Mutations in a nanobody designed against a Bacillaceae transmembrane secretion effector

The target is a transmembrane secretion effector from Bacillaceae, with the sequence: MTQALDVFIEYKIHEKYVKPYEESMKKIKERVQEVGASDFEWYEAADQPNLYVEMFKVKDYAAYEKIKSLRQDESESLTKDFAAYVAGGSSKVHCWAFKRKMI

The starting binder is a nanobody (VHH), with the sequence: EVKLVESGGGLVQPGGSLRLSCAASGFTSGITVMGWYRQTPGKQRDLVADIFTSGVAVYGDSVKGRFTISRDNTKNTVYLQMNSLKPEDTAVYYCAALDPRRSDDFYWGQGTQVTVSS

Folding the sequences together gives this model.
Amino acid sequence: MTQALDVFIEYKIHEKYVKPYEESMKKIKERVQEVGASDFEWYEAADQPNLYVEMFKVKDYAAYEKIKSLRQDESESLTKDFAAYVAGGSSKVHCWAFKRKMI
Amino acid sequence: EVKLVESGGGLVQPGGSLRLSCAASGFTSGITVMGWYRQTPGKQRDLVADIFTSGVAVYGDSVKGRFTISRDNTKNTVYLQMNSLKPEDTAVYYCAALDPRRSDDFYWGQGTQVTVSS
């Protein structure tokens, strides 16, 4: 009955912080996988400068909320640095969970 | 509010060194980034160096290898060691701090003049 969810996280990165942001992604991936993410994929937009998307699957809504909370928890050094990389600050990190539909 | 106080500017010969300091006071608990920017008349402020609470540092291309940024989190103080100074390093140097929860805009110090000249 519980359906897996496809999670999408979108944000823009300050041009000056692109390098440290990209270097942090291995740790970011490891951290979200520890708490339930699978099939992690990372994209840079082809036609919008410095726009990035993370995509992964979680088994249910509770796992999604745990990861969303983790990505907002500035008590962690990794999350604190990430918030400062984002153009417009942490309020411009856009996060959605989708239920897959059948055609 | 955050207040930034800079020191250490001055006149130095080409090839010389200077050390800048900046202390932050006020509501500093959310400050993630401290750094240095520089400005010449008629131009916008250019990144010299930023340092994160984590110790991650970012440098402008023209200063890589010559300048070193460091930070004392217990004193909320950032330092810029400037070595191998060139005439093109002449500028007003501004201390900057960012709290990304409160703003995407930096808090700025008053600026300190650095002049590299014979």

The site spans a helical surface and an adjoining loop region of the target. Binder Asp50 forms a salt bridge with target Lys16 and a hydrogen bond with target Tyr17, and framework residues Tyr37 and Leu47 also meet the lysine. In CDR2, Phe52 lies against target Tyr17, Asp81, Ala84 and Tyr85. In CDR3, Asp104 hydrogen-bonds to target His14 and the backbone of target Gly88. Numbering is sequential along each chain and follows no antibody scheme.

Every structure and binding outcome here is computed, and none is measured. Each mutant is made from the best design so far, called the template, and is compared with it.

T28I is predicted to bind about as well as the starting design. Neither threonine nor the more hydrophobic isoleucine keeps in contact with the target from this CDR1 position. A backbone hydrogen bond appears elsewhere, between binder Pro100 and target Ser90, but the mutation is not kept.

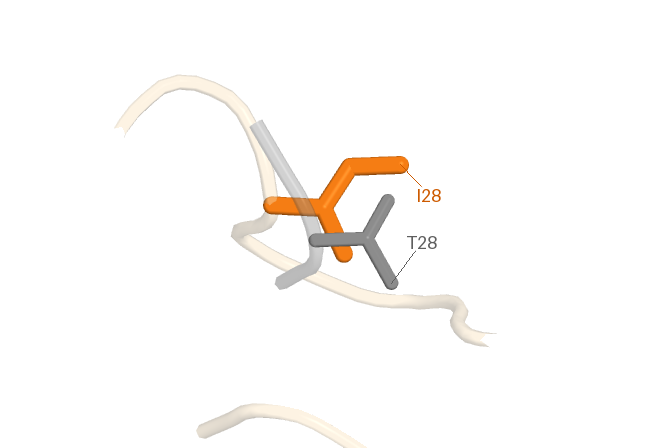
T28I, with the old side chain in gray and the new one in orange; target residues, blue in the close-ups, are too distant to appear here. Here and below, any dashes link polar atoms that lie close in one sampled model; a bond that most other predictions lack is treated as absent in the text.

D99R leaves predicted binding essentially unchanged. The charge reversal falls on a CDR3 residue that does not engage the target in either form. Nearby, binder Ser103 gains hydrogen bonding to target His14 and contact with Ala84, while binder Asp104 lets go of target Gly88. These shifts may offset each other, and the template stays the same.

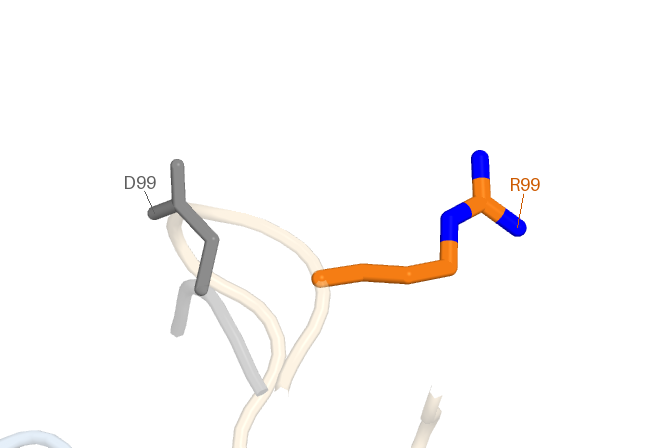
D99R, with no target residue near enough to be drawn.

P100V is about as likely to bind as the template, by the model. Valine rests against target Ala83 and Ala84, where the CDR3 proline has no lasting contact, but binder Asp104 loses its hydrogen bond to target His14. The added nonpolar contact may only balance that loss, and Pro100 is retained.

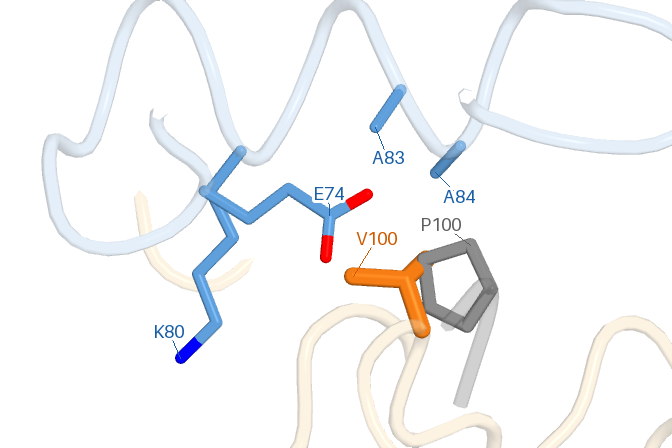
P100V beside target Glu74, Lys80, Ala83 and Ala84.

T32V+L98R is predicted to boost binding. In CDR1, valine replaces the threonine hydroxyl with a methyl group, keeps the contact with target Ala84 and also reaches Lys80, whose long hydrocarbon stem suits a nonpolar neighbor. In CDR3, Leu98 only grazes target Ala84, whereas the longer, polar Arg98 hydrogen-bonds to its backbone. This mutant alone cannot divide the credit, and both mutations enter the template.

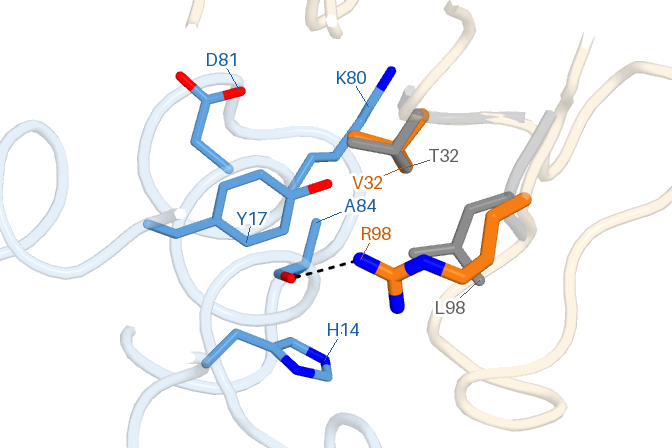
T32V+L98R with target His14, Tyr17, Lys80, Asp81 and Ala84.

T28I, made on the new template, again makes no appreciable difference to predicted binding. Binder position 28 remains out of steady reach of the target with either side chain, so the extra hydrophobic surface finds no partner there. Thr28 stays.

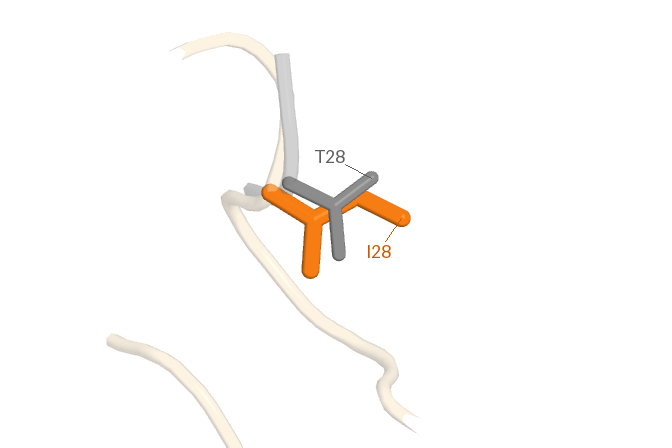
T28I on the updated template, with no target residue within drawing range.

R98L is expected to be a weaker binder. Restoring leucine removes the hydrogen bond to the backbone of target Ala84, and binder Asp104 also loses its hold on target His14. Because Val32 is still present in the binder, this reversion isolates a contribution from Arg98, which may both bond to the target and help position the rest of CDR3. The template keeps the arginine.

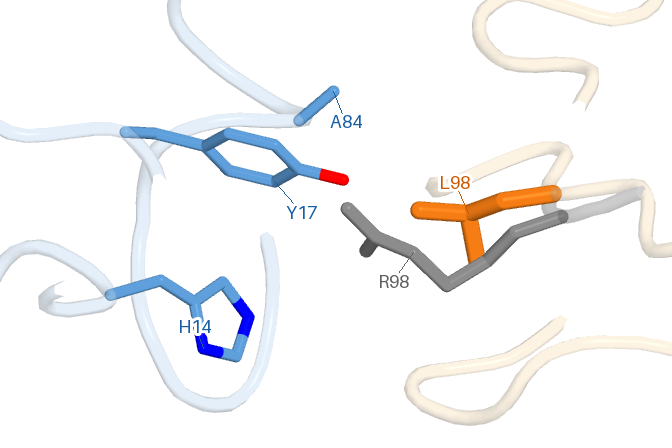
R98L near target His14, Tyr17 and Ala84.

F52G+D104N is far less likely to bind, by the model. The mutant cannot be placed reliably on the target, so only the template's contacts are available to interpret. Glycine removes the ring that lies against target Tyr17, Asp81, Ala84 and Tyr85, and asparagine removes the charge from the residue bonded to target His14 and Gly88. Either loss, or both, could be responsible, and neither mutation is kept.

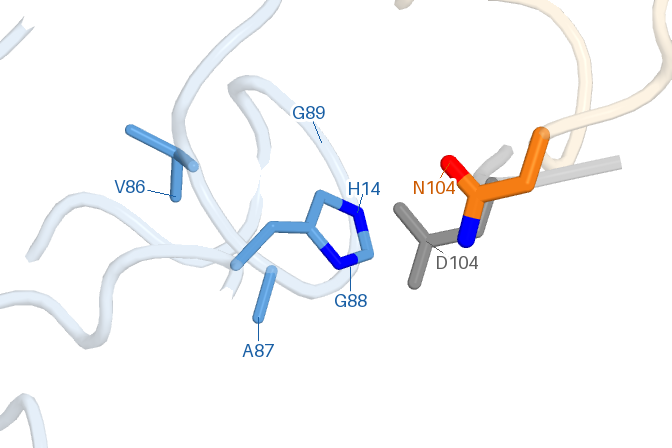
The D104N mutation of this pair, with target His14 and Val86 through Gly89.

T28I+F52L+R101G is predicted to bind more tightly. Binder Leu52 preserves the phenylalanine's contacts with target Tyr17, Asp81 and Ala84, though not with Tyr85. Binder Gly101 gives up the arginine's salt bridge to target Glu74 and only brushes Glu74 and Ser90. Elsewhere, binder Pro100 gains a backbone hydrogen bond with target Ser90, and binder Val56 and Val58 meet target Pro20 and Lys16, respectively. Some packing is lost at target His14, Tyr17 and Ala84.

A smaller residue at 52 and a more flexible CDR3 may let the nanobody settle differently on the site. No mutation is isolated as the cause, although the neutral results for T28I alone make it the least likely. All three are carried forward.

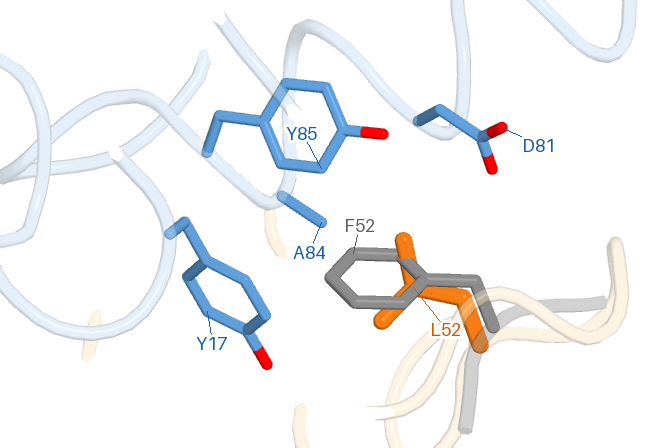
The F52L mutation of the triple mutant, with target Tyr17, Asp81, Ala84 and Tyr85.

S103A+D104S is predicted to diminish binding. Binder Ser103 has only a glancing contact with target Gly88, but Asp104 is hydrogen-bonded to target His14 and the Gly88 backbone. Neither replacement holds on to the target, and binder Val58 parts from target Lys16. The shorter, uncharged residue at 104 is the likelier cause, though the two mutations are not separated. The template is unchanged.

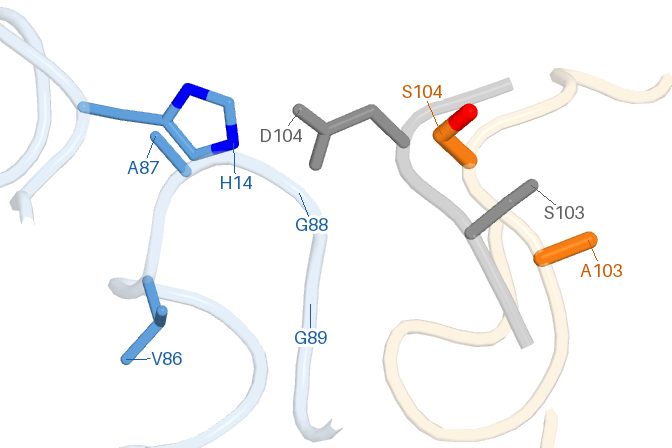
S103A+D104S facing target His14 and Val86 through Gly89.

S103G is expected to be a stronger binder. The glycine itself only skims target Gly88 and Gly89, so its own contacts explain little. The gains lie elsewhere, as binder Leu52 reaches target Tyr85 and binder Asp104 sits against target His14 again. Glycine may allow a backbone turn or a close approach to the target loop that a side chain hinders. This mutant becomes the template.

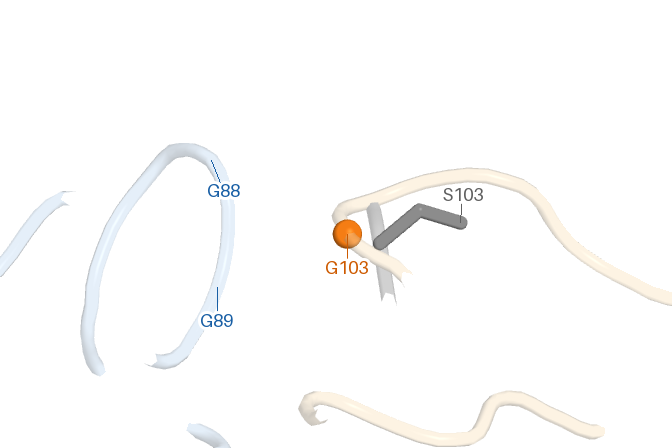
S103G next to target Gly88 and Gly89.

G103L is predicted to bind much more weakly. Despite its size, leucine makes no stable contact with the target, and the neighboring binder Asp104 trades its packing against target His14 for contact with Gly89. These changes are modest for so large an effect, but the result fits the inference that position 103 needs the small size or backbone freedom of glycine. Gly103 is retained.

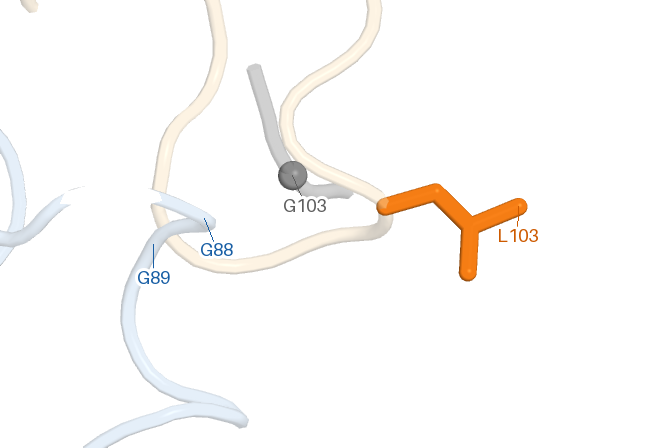
G103L next to target Gly88 and Gly89.

V56K+D104T+F106I is expected to be a far weaker binder. In CDR2, Lys56 keeps the valine's contact with target Pro20 and adds Tyr85. In CDR3, Thr104 loses the aspartate's hydrogen bonds to target His14 and Gly88 and is left just grazing the glycine, while Ile106 lacks the phenylalanine's faint contact with target Lys16. The damage at 104 is the most evident, but the other mutations may add to it. None is adopted.

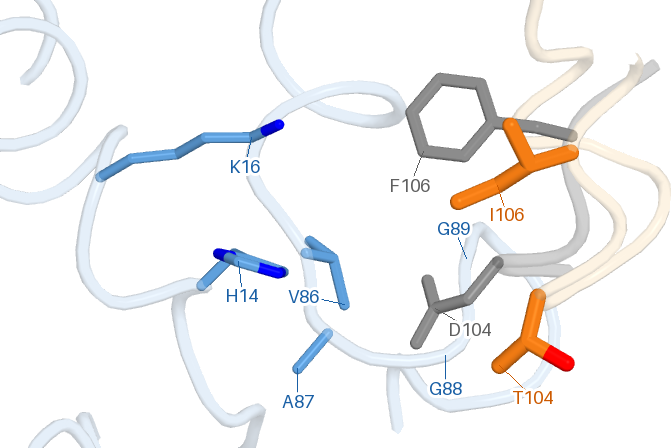
The D104T and F106I mutations, with target His14, Lys16 and Val86 through Gly89.

V32Q+R98V is predicted to bind worse. Binder Gln32 keeps the contact with target Lys80 and adds hydrogen bonds to that residue's backbone and to target Asp81. Binder Val98, short and nonpolar, loses the arginine's bond to target Ala84 and finds no other partner. In line with R98L, the loss of arginine seems to outweigh anything the glutamine adds, and the template stands.

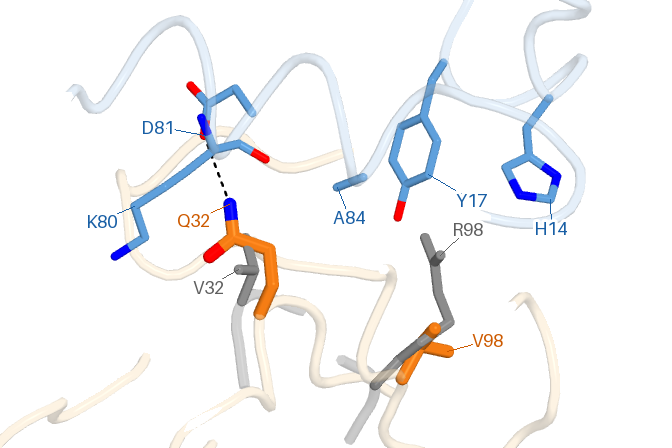
V32Q+R98V with target His14, Tyr17, Lys80, Asp81 and Ala84.

With L52Y+P100H, the nanobody is much less likely to bind, by the model. No dependable arrangement of the complex emerges, so the new contacts are unknown. In the template, Leu52 sits among target Tyr17, Asp81, Ala84 and Tyr85, while Pro100 lies on target Ala83 and Ala84 and shares a backbone hydrogen bond with Ser90. The tyrosine hydroxyl may be hard to accommodate, or histidine may disturb the shape of CDR3. Both mutations are dropped.

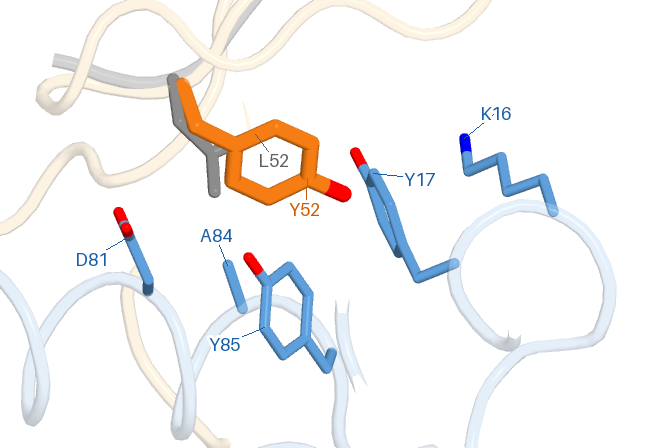
L52Y, with the mutant overlaid on the template's pose, beside target Lys16, Tyr17, Asp81, Ala84 and Tyr85.

D104N on its own is predicted to bind more weakly. Asparagine lies against target Gly88 and Gly89 but does not reproduce the hydrogen bonds to His14 and Gly88. The backbone of binder Arg102 gains bonds to target Ser90 and Ser91, yet target Lys16 loses its hydrogen bond with binder Tyr37 and its salt bridge with binder Asp50, and binder Leu52 leaves target Tyr85. Since asparagine is close to aspartate in size, the carboxylate itself appears to help hold the wider interface in register. Asp104 stays.

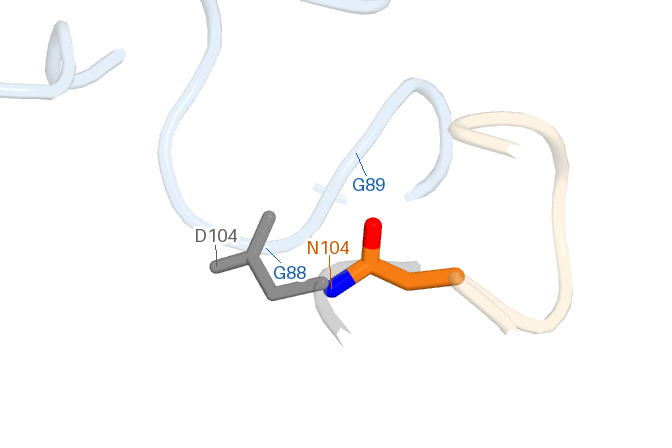
D104N, with the template overlaid on the mutant's pose, beside target Gly88 and Gly89.

L52F+R98N+G103S is predicted to diminish binding sharply. Binder Phe52 meets the same target residues as leucine, but Asn98 loses the bond to target Ala84, and Ser103 lacks the glycine's light contact with the target loop. The backbone bond between binder Pro100 and target Ser90 also disappears, and the CDR2 valines rearrange their contacts. Earlier single mutants suggest that the changes at 98 and 103 both carry a cost, while the share of L52F is unknown. The template is kept.

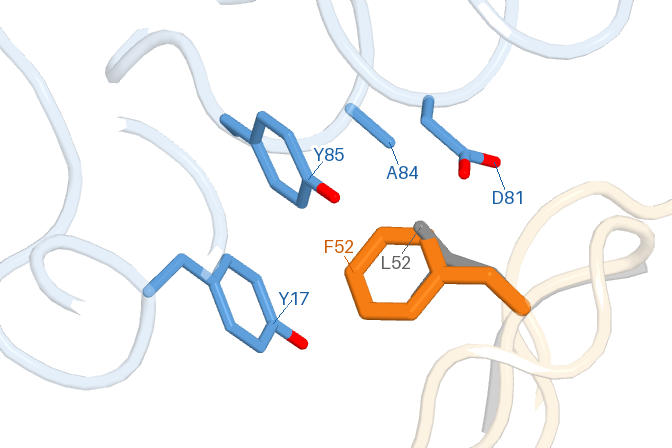
The L52F mutation of the triple mutant, with target Tyr17, Asp81, Ala84 and Tyr85.

D50E+G101P is predicted to bind about as well as the template. Binder Glu50, though longer than aspartate, preserves the salt bridge to target Lys16 and the hydrogen bond to Tyr17. Binder Pro101 settles against target Glu74 and Ala83, where glycine only brushes Ser90, and binder Arg102 gains a salt bridge to target Glu74. In exchange, binder Arg98 loses its bond to target Ala84 and comes near the like charge of target Lys16, and binder Asp104 loses its packing against target His14. Gains and losses plausibly cancel, and the pair is not carried forward.

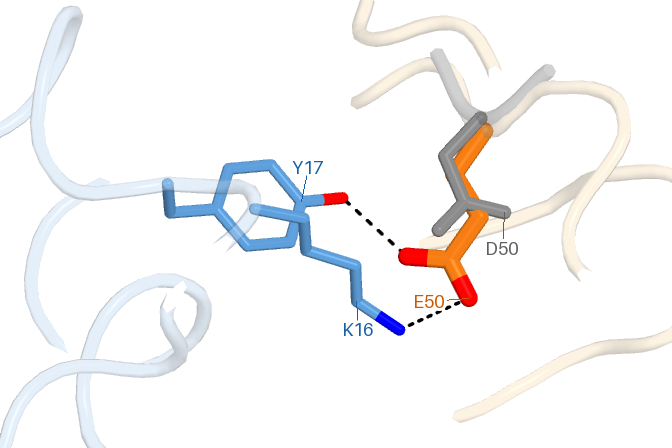
The D50E mutation of this pair, with target Lys16 and Tyr17.

The best design overall is the template established by S103G, which differs from the start by T28I+T32V+F52L+L98R+R101G+S103G. It is expected to be a far stronger binder than the starting nanobody, and its interface is predicted with confidence. Its sequence is: EVKLVESGGGLVQPGGSLRLSCAASGFISGIVVMGWYRQTPGKQRDLVADILTSGVAVYGDSVKGRFTISRDNTKNTVYLQMNSLKPEDTAVYYCAARDPGRGDDFYWGQGTQVTVSS

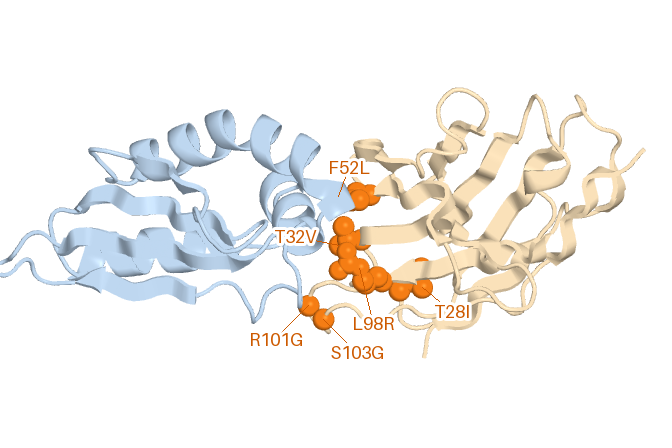
The whole final complex, with the target in pale blue, the binder in pale orange and the side chains that differ from the start as orange spheres.

Against this target, the predictions favor a binder with acidic anchors and a hydrophobic core contact. One anchor is Asp104, bonded to target His14 and the Gly88 backbone, and every mutant that replaces it is predicted to bind worse. The other is a carboxylate at binder position 50, aspartate or apparently glutamate, which pairs with target Lys16 alongside binder Tyr37, Leu47 and Val58. Position 52 suits a hydrophobic side chain against target Tyr17, Asp81, Ala84 and Tyr85, with leucine in the best design and phenylalanine also fitting. Around it, binder Val32, Ser54 and Val56 meet target Lys80, Asp81 and Pro20, respectively.

In the rest of CDR3, the predictions favor arginine at 98, within reach of the target Ala84 backbone, and glycine at 103 beside the target's glycine pair, with binder Pro100 resting on target Ala83 and Ala84. They disfavor a neutral residue at 104, a shorter, uncharged one at 98 and a bulky one at 103. Glycine or tyrosine at 52 and histidine at 100 are also suspect, although each appears only in combination. Mutations at positions that make no target contact, such as 28 and 99, do little alone, and new contacts bring no predicted benefit when they come at the expense of Arg98 or Asp104.